The target was a DUF4913 domain-containing protein from Streptomyces, and the sequence used may represent a single domain of it. Its binding site was formed by helices and adjoining loops, with aromatic side chains set among charged and polar ones.

Target sequence: MPASDVYGDGPEFYFADVFAFVTDYLAITLRRPLDGTSATWCPRWWEHPEAGARLSALWLAWEHLRHDSGLGMTTWWLQHADPHLRVLMDPRQGPFAACSPSKGHTQTPFEPLPVDPYDPS

Starting design, a minibinder of 92 residues: SLKDLTEEEQQKYAYENGAYKNFYKSVMKFYVKEYAEENGKKVSEITKEEMREVVDENFDEGIKAIIPERFTEEEKNEILEEAFEEAFEEIQ

Co-folded model of the target and the binder:
């Protein structure tokens, strides 16, 4: 189904959701060496909770900043996209460390951070 | 206009306009299509019970991380259930 080209008179998202944003914009735009040593990526990014949270926030920042005709997109890339992508694509410390474009999504190997029980009194 | 909204206002707008629901609907359809192909079935042949099992096997609590924490667990679960029902109707 073709993506809707929105020429709306009212407020609406350009991308219907974060899935569309990643699929139709981010993945199309990012062309990088993803060899698993310098950078990596997971094609089932949504199965990584940290990636879901970061990319959802990044999508909404994109929707906000695209309306700023001055420096909105420059701000988006430099202050939002680059920091998130640096974390996500880090092949040693990022959430996709066990995955790659060629291997695909491996079972999500990382457990939630351990926390001691909280007992406020 | 979206350009004048705070992050909170944008998140509430996304919730009200079904953006989070649409995301889960797309992911659920992806998994159902994968299941159907693996089992030699048409997507329209998948029962609601089969779809529930497929979704339960592929969705864990972490997938809710796309929905901002300002929303209650009830709201998050409602989003997931609405997405499920709409996805099922659309694959029929």

All structures were predicted, and every statement about binding was computed from them rather than measured. Each trial made one change to the binder and was compared with the baseline, the best design up to that point.

The first trial, p.Ser26Leu, replaced a serine in binder helix 2 that rested against target Phe19. It was predicted to weaken binding greatly and was set aside. The variant could not be placed on the target with confidence, so its contacts offered no explanation.

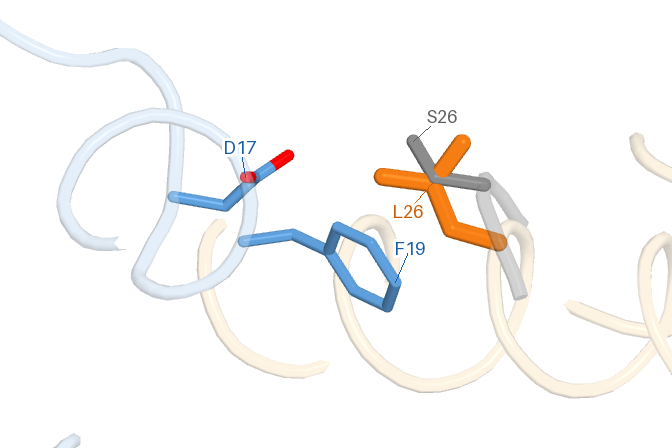
The p.Ser26Leu change beside target Asp17 and Phe19, with the old side chain in gray, the new one in orange and target residues in blue. Dashes in these pictures mark polar contacts in a single prediction; the text follows the consensus of the predictions, so the two can differ.

In helix 1, p.Ala14Arg altered an alanine that touched target Phe13. Predicted affinity decreased sharply, and alanine was kept. No reliable bound arrangement emerged, possibly because a long, charged side chain could not fit where a methyl group had met an aromatic ring.

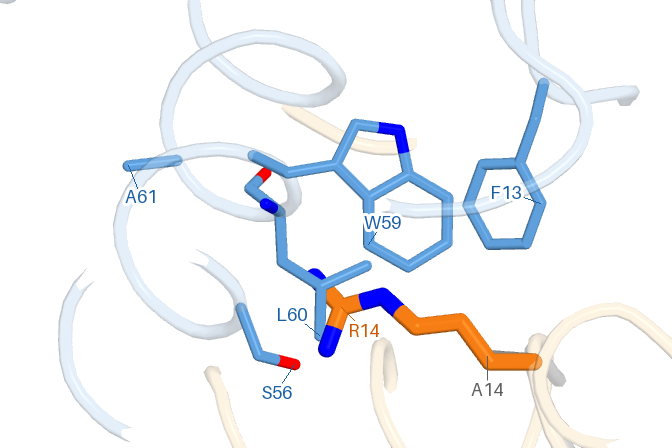
The p.Ala14Arg variant laid onto the baseline pose, near target Phe13, Trp59 and Leu60.

Also in helix 1, p.Gln10Leu replaced a glutamine lying against target His64. This change was predicted to strengthen binding greatly, and it entered the baseline. Leucine kept the His64 contact, while binder Leu5 gained a backbone hydrogen bond to that histidine and binder Ile66 reached target Trp45. A nonpolar side chain probably suited this patch better and may have helped the whole binder settle.

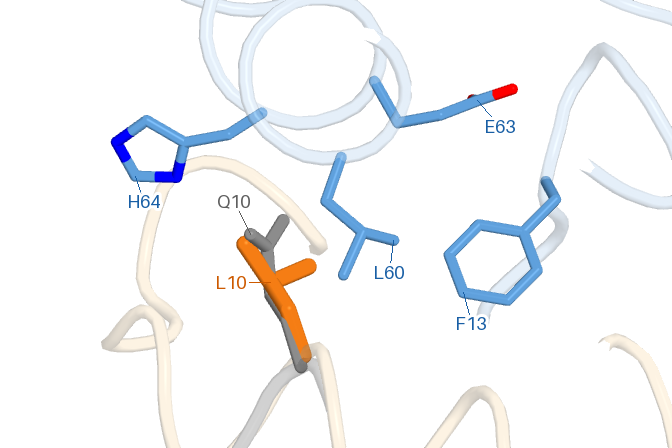
The p.Gln10Leu change among target Phe13, Leu60, Glu63 and His64.

The trial of p.Ile66Leu concerned a helix 4 residue that contacted target Val18, Trp45 and Gly52 and made a backbone hydrogen bond to Ser56. Predicted affinity was essentially unchanged, so isoleucine stayed. Leucine preserved these interactions and added packing against Ser56, suggesting that the site accepted either branching pattern.

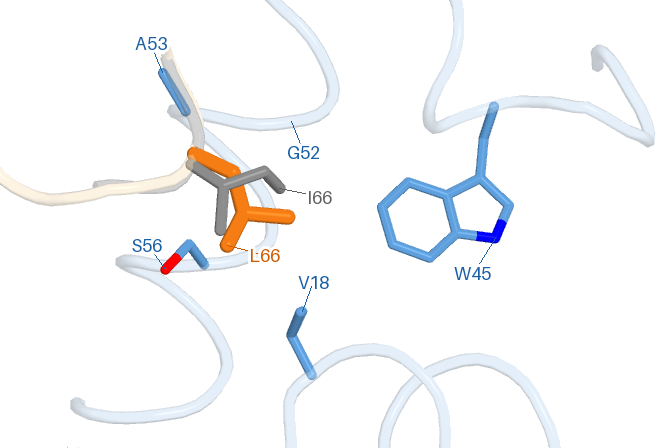
The p.Ile66Leu change with target Val18, Trp45, Gly52 and Ser56.

In the binder's N-terminal loop, p.Leu5Met changed a residue whose only contact was its backbone hydrogen bond to target His64. Predicted affinity increased, and methionine was carried forward. It retained the bond and touched target Pro11, while binder Ile63 came against target Trp46. The longer, flexible side chain may have reached the target loop more easily, although the Pro11 contact did not persist in every later model.

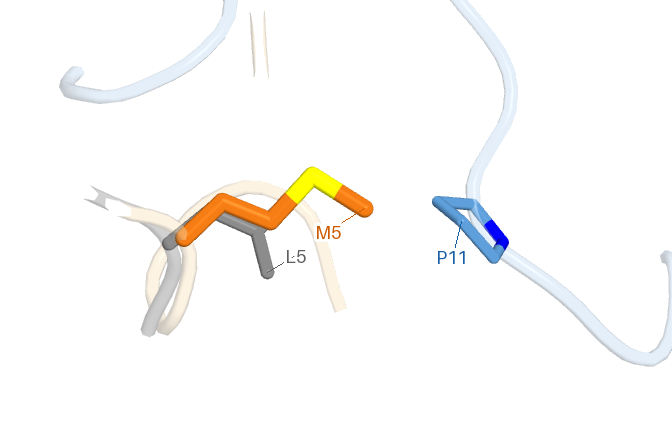
The p.Leu5Met change next to target Pro11.

Next, p.Ala65Leu enlarged a helix 4 residue that sat against target Pro49. The change was predicted to weaken binding and was not retained. Leucine only grazed target Pro49 and Ala53. Although binder Asn22 gained contact with target Asp17, binder Ile63 lost target Trp46, and binder Ile66 lost target Val18 and Trp45. The extra bulk appeared to hold helix 4 away from the surface.

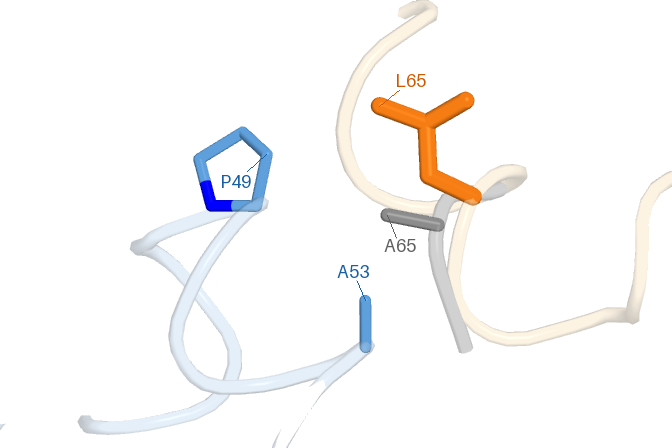
The p.Ala65Leu change facing target Pro49 and Ala53.

The change p.Leu2Ala shortened a loop residue that touched target Pro11, Phe13, Glu63 and His67 and formed a backbone hydrogen bond to His64. A decrease in predicted affinity followed, leaving the baseline as it was. Alanine kept only the backbone bond, and binder Phe23 lost its own backbone bond to target Asp17. A methyl group was presumably too small to span the target's loop and helix as leucine had.

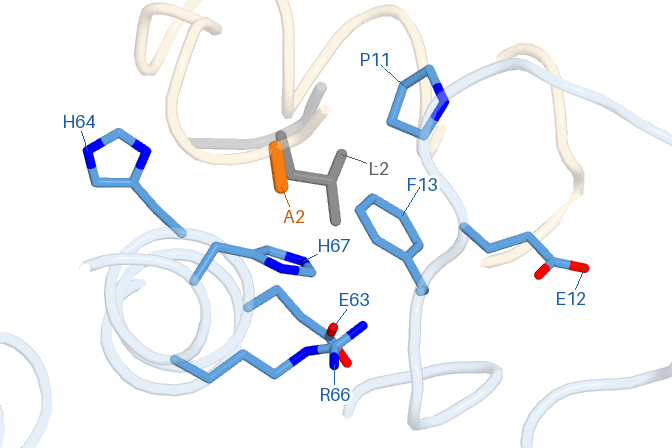
The p.Leu2Ala change amid target Pro11, Phe13, Glu63, His64 and His67.

With p.Tyr13Asn, the residue replaced was a helix 1 tyrosine that lay against target Pro11 and Phe13 and hydrogen-bonded to the Pro11 backbone. Binding was predicted to weaken, and tyrosine remained. Asparagine still touched Pro11 but lost both the bond and Phe13, probably for want of the ring's reach and surface. Elsewhere, binder Gln11 met target Leu60, and binder Ile63 parted from target Trp46.

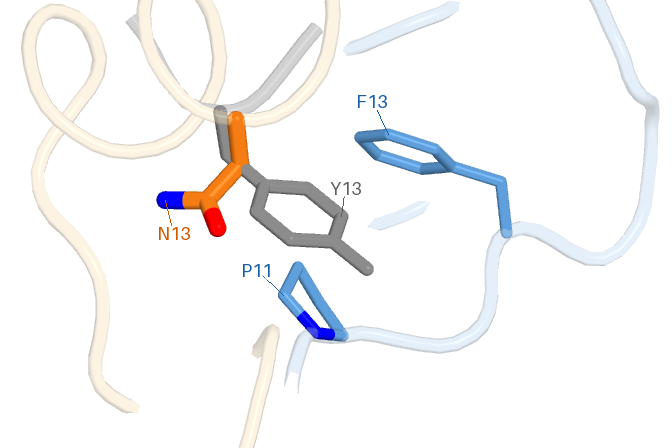
The p.Tyr13Asn change alongside target Pro11 and Phe13.

The trial of p.Leu10Asn altered the leucine that by then contacted both Leu60 and His64 of the target. Predicted affinity fell steeply, so the change was dropped. Asparagine hydrogen-bonded to the Leu60 backbone, but binder Leu2 lost target Pro11 and His67, and binder Lys3 also lost His67. The polar bond apparently could not replace the nonpolar packing, which may also have steadied the binder's N-terminal loop.

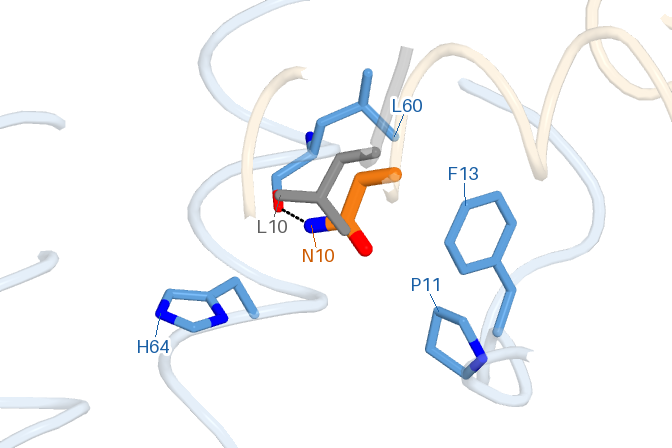
The p.Leu10Asn change near target Pro11, Phe13, Leu60 and His64.

In helix 2, p.Ser26Lys replaced the serine adjoining target Phe19. This variant was predicted to bind more strongly and became the baseline. Lysine lay along target Phe19 and Asp17 and formed a salt bridge with the aspartate, although binder Phe23 lost its backbone bond to that residue. The likely advantage was a flexible hydrocarbon stem ending in a complementary charge, a combination that neither serine nor leucine offered.

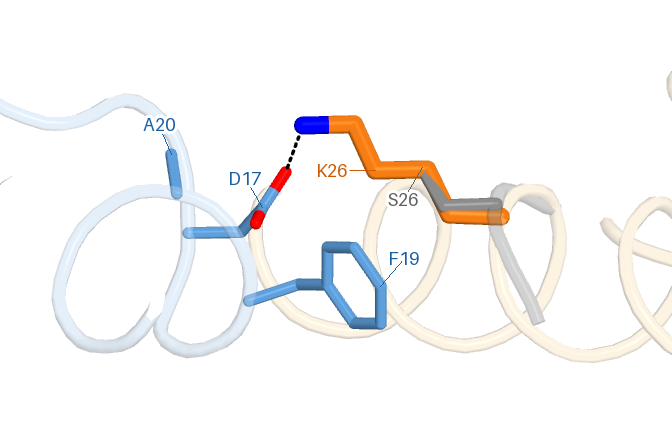
The p.Ser26Lys change with target Asp17, Phe19 and Ala20.

The change p.Leu10Ala trimmed the side chain resting on target Leu60 and His64. It was predicted to weaken binding severely, and leucine was kept. Alanine made only marginal contact with target Phe13, and binder Ala14 lost target Trp59. Together with the glutamine and asparagine variants, this suggested that position 10 needed sufficient size as well as nonpolar character.

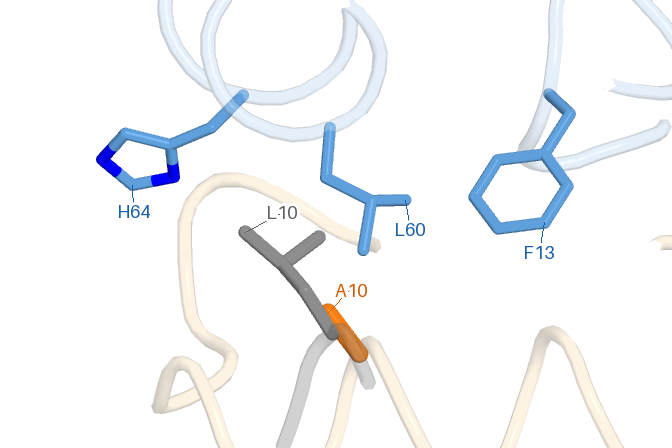
The p.Leu10Ala change beside target Phe13, Leu60 and His64.

In helix 4, p.Ile63Val removed one carbon from a side chain touching target Trp46. Predicted affinity stayed about level, and the baseline stood. Valine had no consistent contact with the target, which implied that this particular contact with Trp46 contributed little.

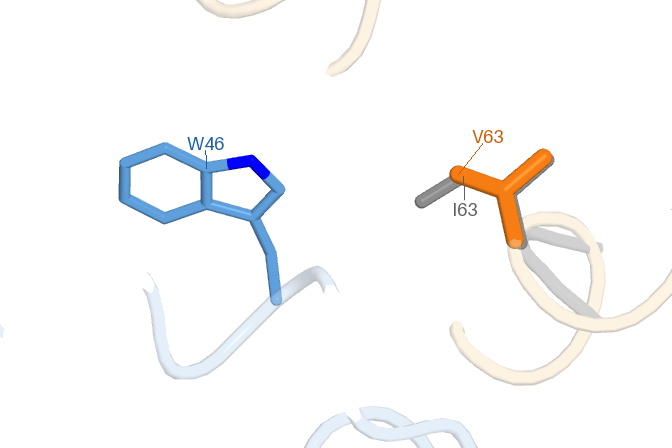
The p.Ile63Val change opposite target Trp46.

Then p.Lys26Asn replaced the lysine that contacted target Phe19 and paired with target Asp17. Predicted affinity decreased, so lysine was retained. Asparagine merely brushed Asp17, and binder Val27 lost its contact with Phe19. The result was consistent with a role for both length and positive charge, although it did not separate the two.

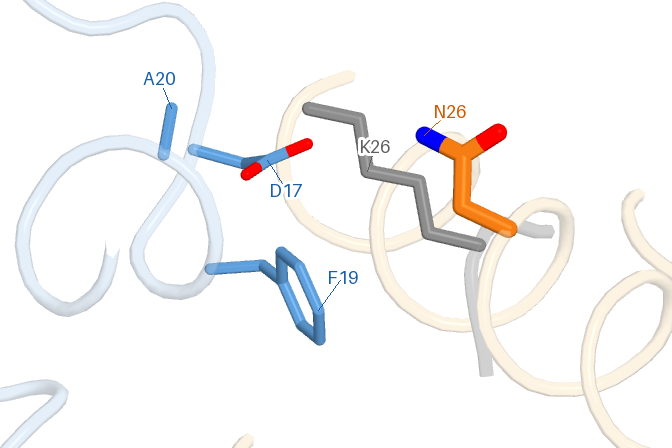
The p.Lys26Asn change near target Asp17, Phe19 and Ala20.

One turn further along helix 2, p.Phe30Asp exchanged a ring that lay against target Arg44 and Trp46. A large decrease in predicted affinity ruled the change out. Aspartate formed a salt bridge with Arg44, but the ring's packing was gone, and binder Lys26 no longer packed against target Asp17. A charge pair, which is costly to strip of water, was probably a poor substitute for the aromatic surface.

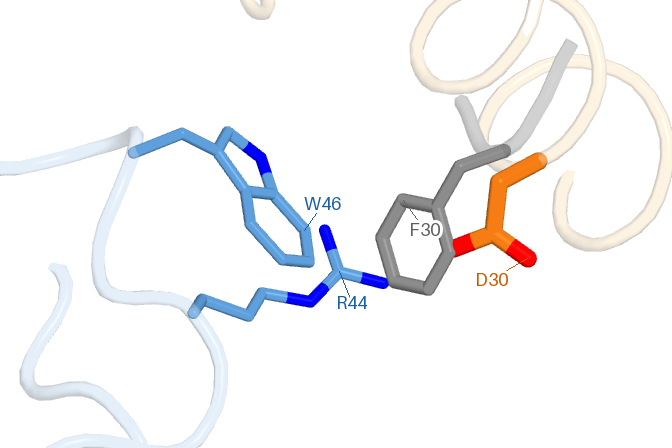
The p.Phe30Asp change facing target Arg44 and Trp46.

At the same position, p.Phe30Tyr added a hydroxyl to the ring contacting target Arg44 and Trp46. It made no appreciable difference to predicted binding, and phenylalanine stayed. Tyrosine maintained both contacts and hydrogen-bonded to Arg44, so the ring itself seemed to supply most of the benefit.

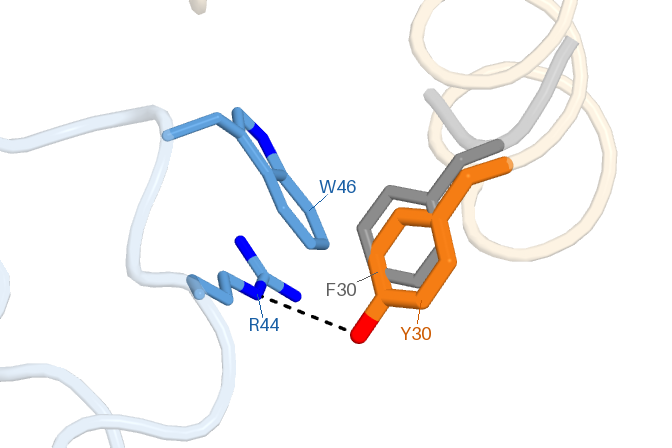
The p.Phe30Tyr change alongside target Arg44 and Trp46.

The change p.Ile66Lys replaced the isoleucine that met target Val18, Trp45 and Gly52 and made a backbone bond to Ser56. It was predicted to weaken binding markedly and was rejected. Lysine touched target Trp46 and Gly52 and hydrogen-bonded to the Trp46 backbone, but it gave up the other interactions, and binder Ile63 lost Trp46. A charged group was probably ill suited to a largely nonpolar patch that had accepted both isoleucine and leucine.

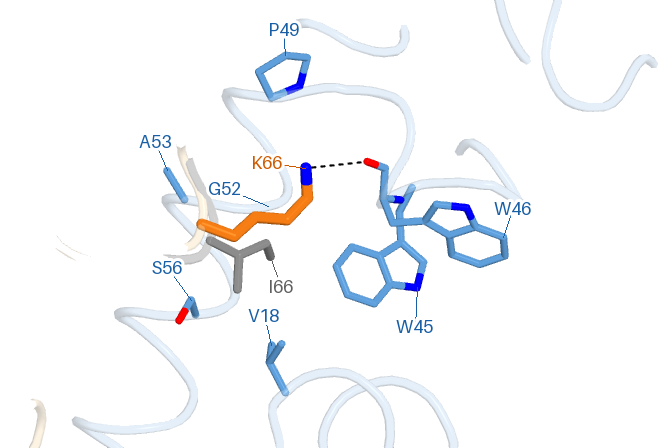
The p.Ile66Lys change among target Val18, Trp45, Trp46, Gly52 and Ser56.

The best design overall carried p.Leu5Met/p.Gln10Leu/p.Ser26Lys. Its interface was modelled with confidence, and its predicted affinity was far higher than that of the starting design.

Final sequence: SLKDMTEEELQKYAYENGAYKNFYKKVMKFYVKEYAEENGKKVSEITKEEMREVVDENFDEGIKAIIPERFTEEEKNEILEEAFEEAFEEIQ

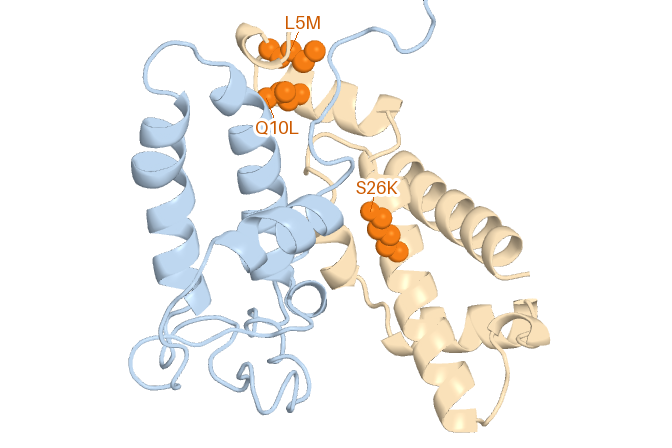
The final complex, with the target in pale blue, the binder in pale orange and the side chains of p.Leu5Met/p.Gln10Leu/p.Ser26Lys as orange spheres.

Taken together, the predictions favored a binder that covered the target's aromatic and aliphatic patches with nonpolar side chains of matching size. The interface depended most clearly on leucine at binder position 10 against target Leu60 and His64, an aromatic ring at position 30 against target Arg44 and Trp46, and isoleucine or leucine at position 66 against target Val18 and Trp45. Around the target loop bearing Pro11 and Phe13, the preferred binder residues were Leu2, Met5 and Tyr13. Binder position 26 did best with a long, positively charged side chain reaching target Asp17, whereas position 63 tolerated either isoleucine or valine.

The predictions disfavored replacing the small binder residues Ala14 and Ala65 with arginine and leucine, respectively, as well as placing leucine or asparagine at position 26 or shortening the side chains at positions 2, 10 and 13. They also argued against trading nonpolar packing for a hydrogen bond or salt bridge, since at positions 10, 30 and 66 the new polar interaction formed and predicted affinity still decreased sharply.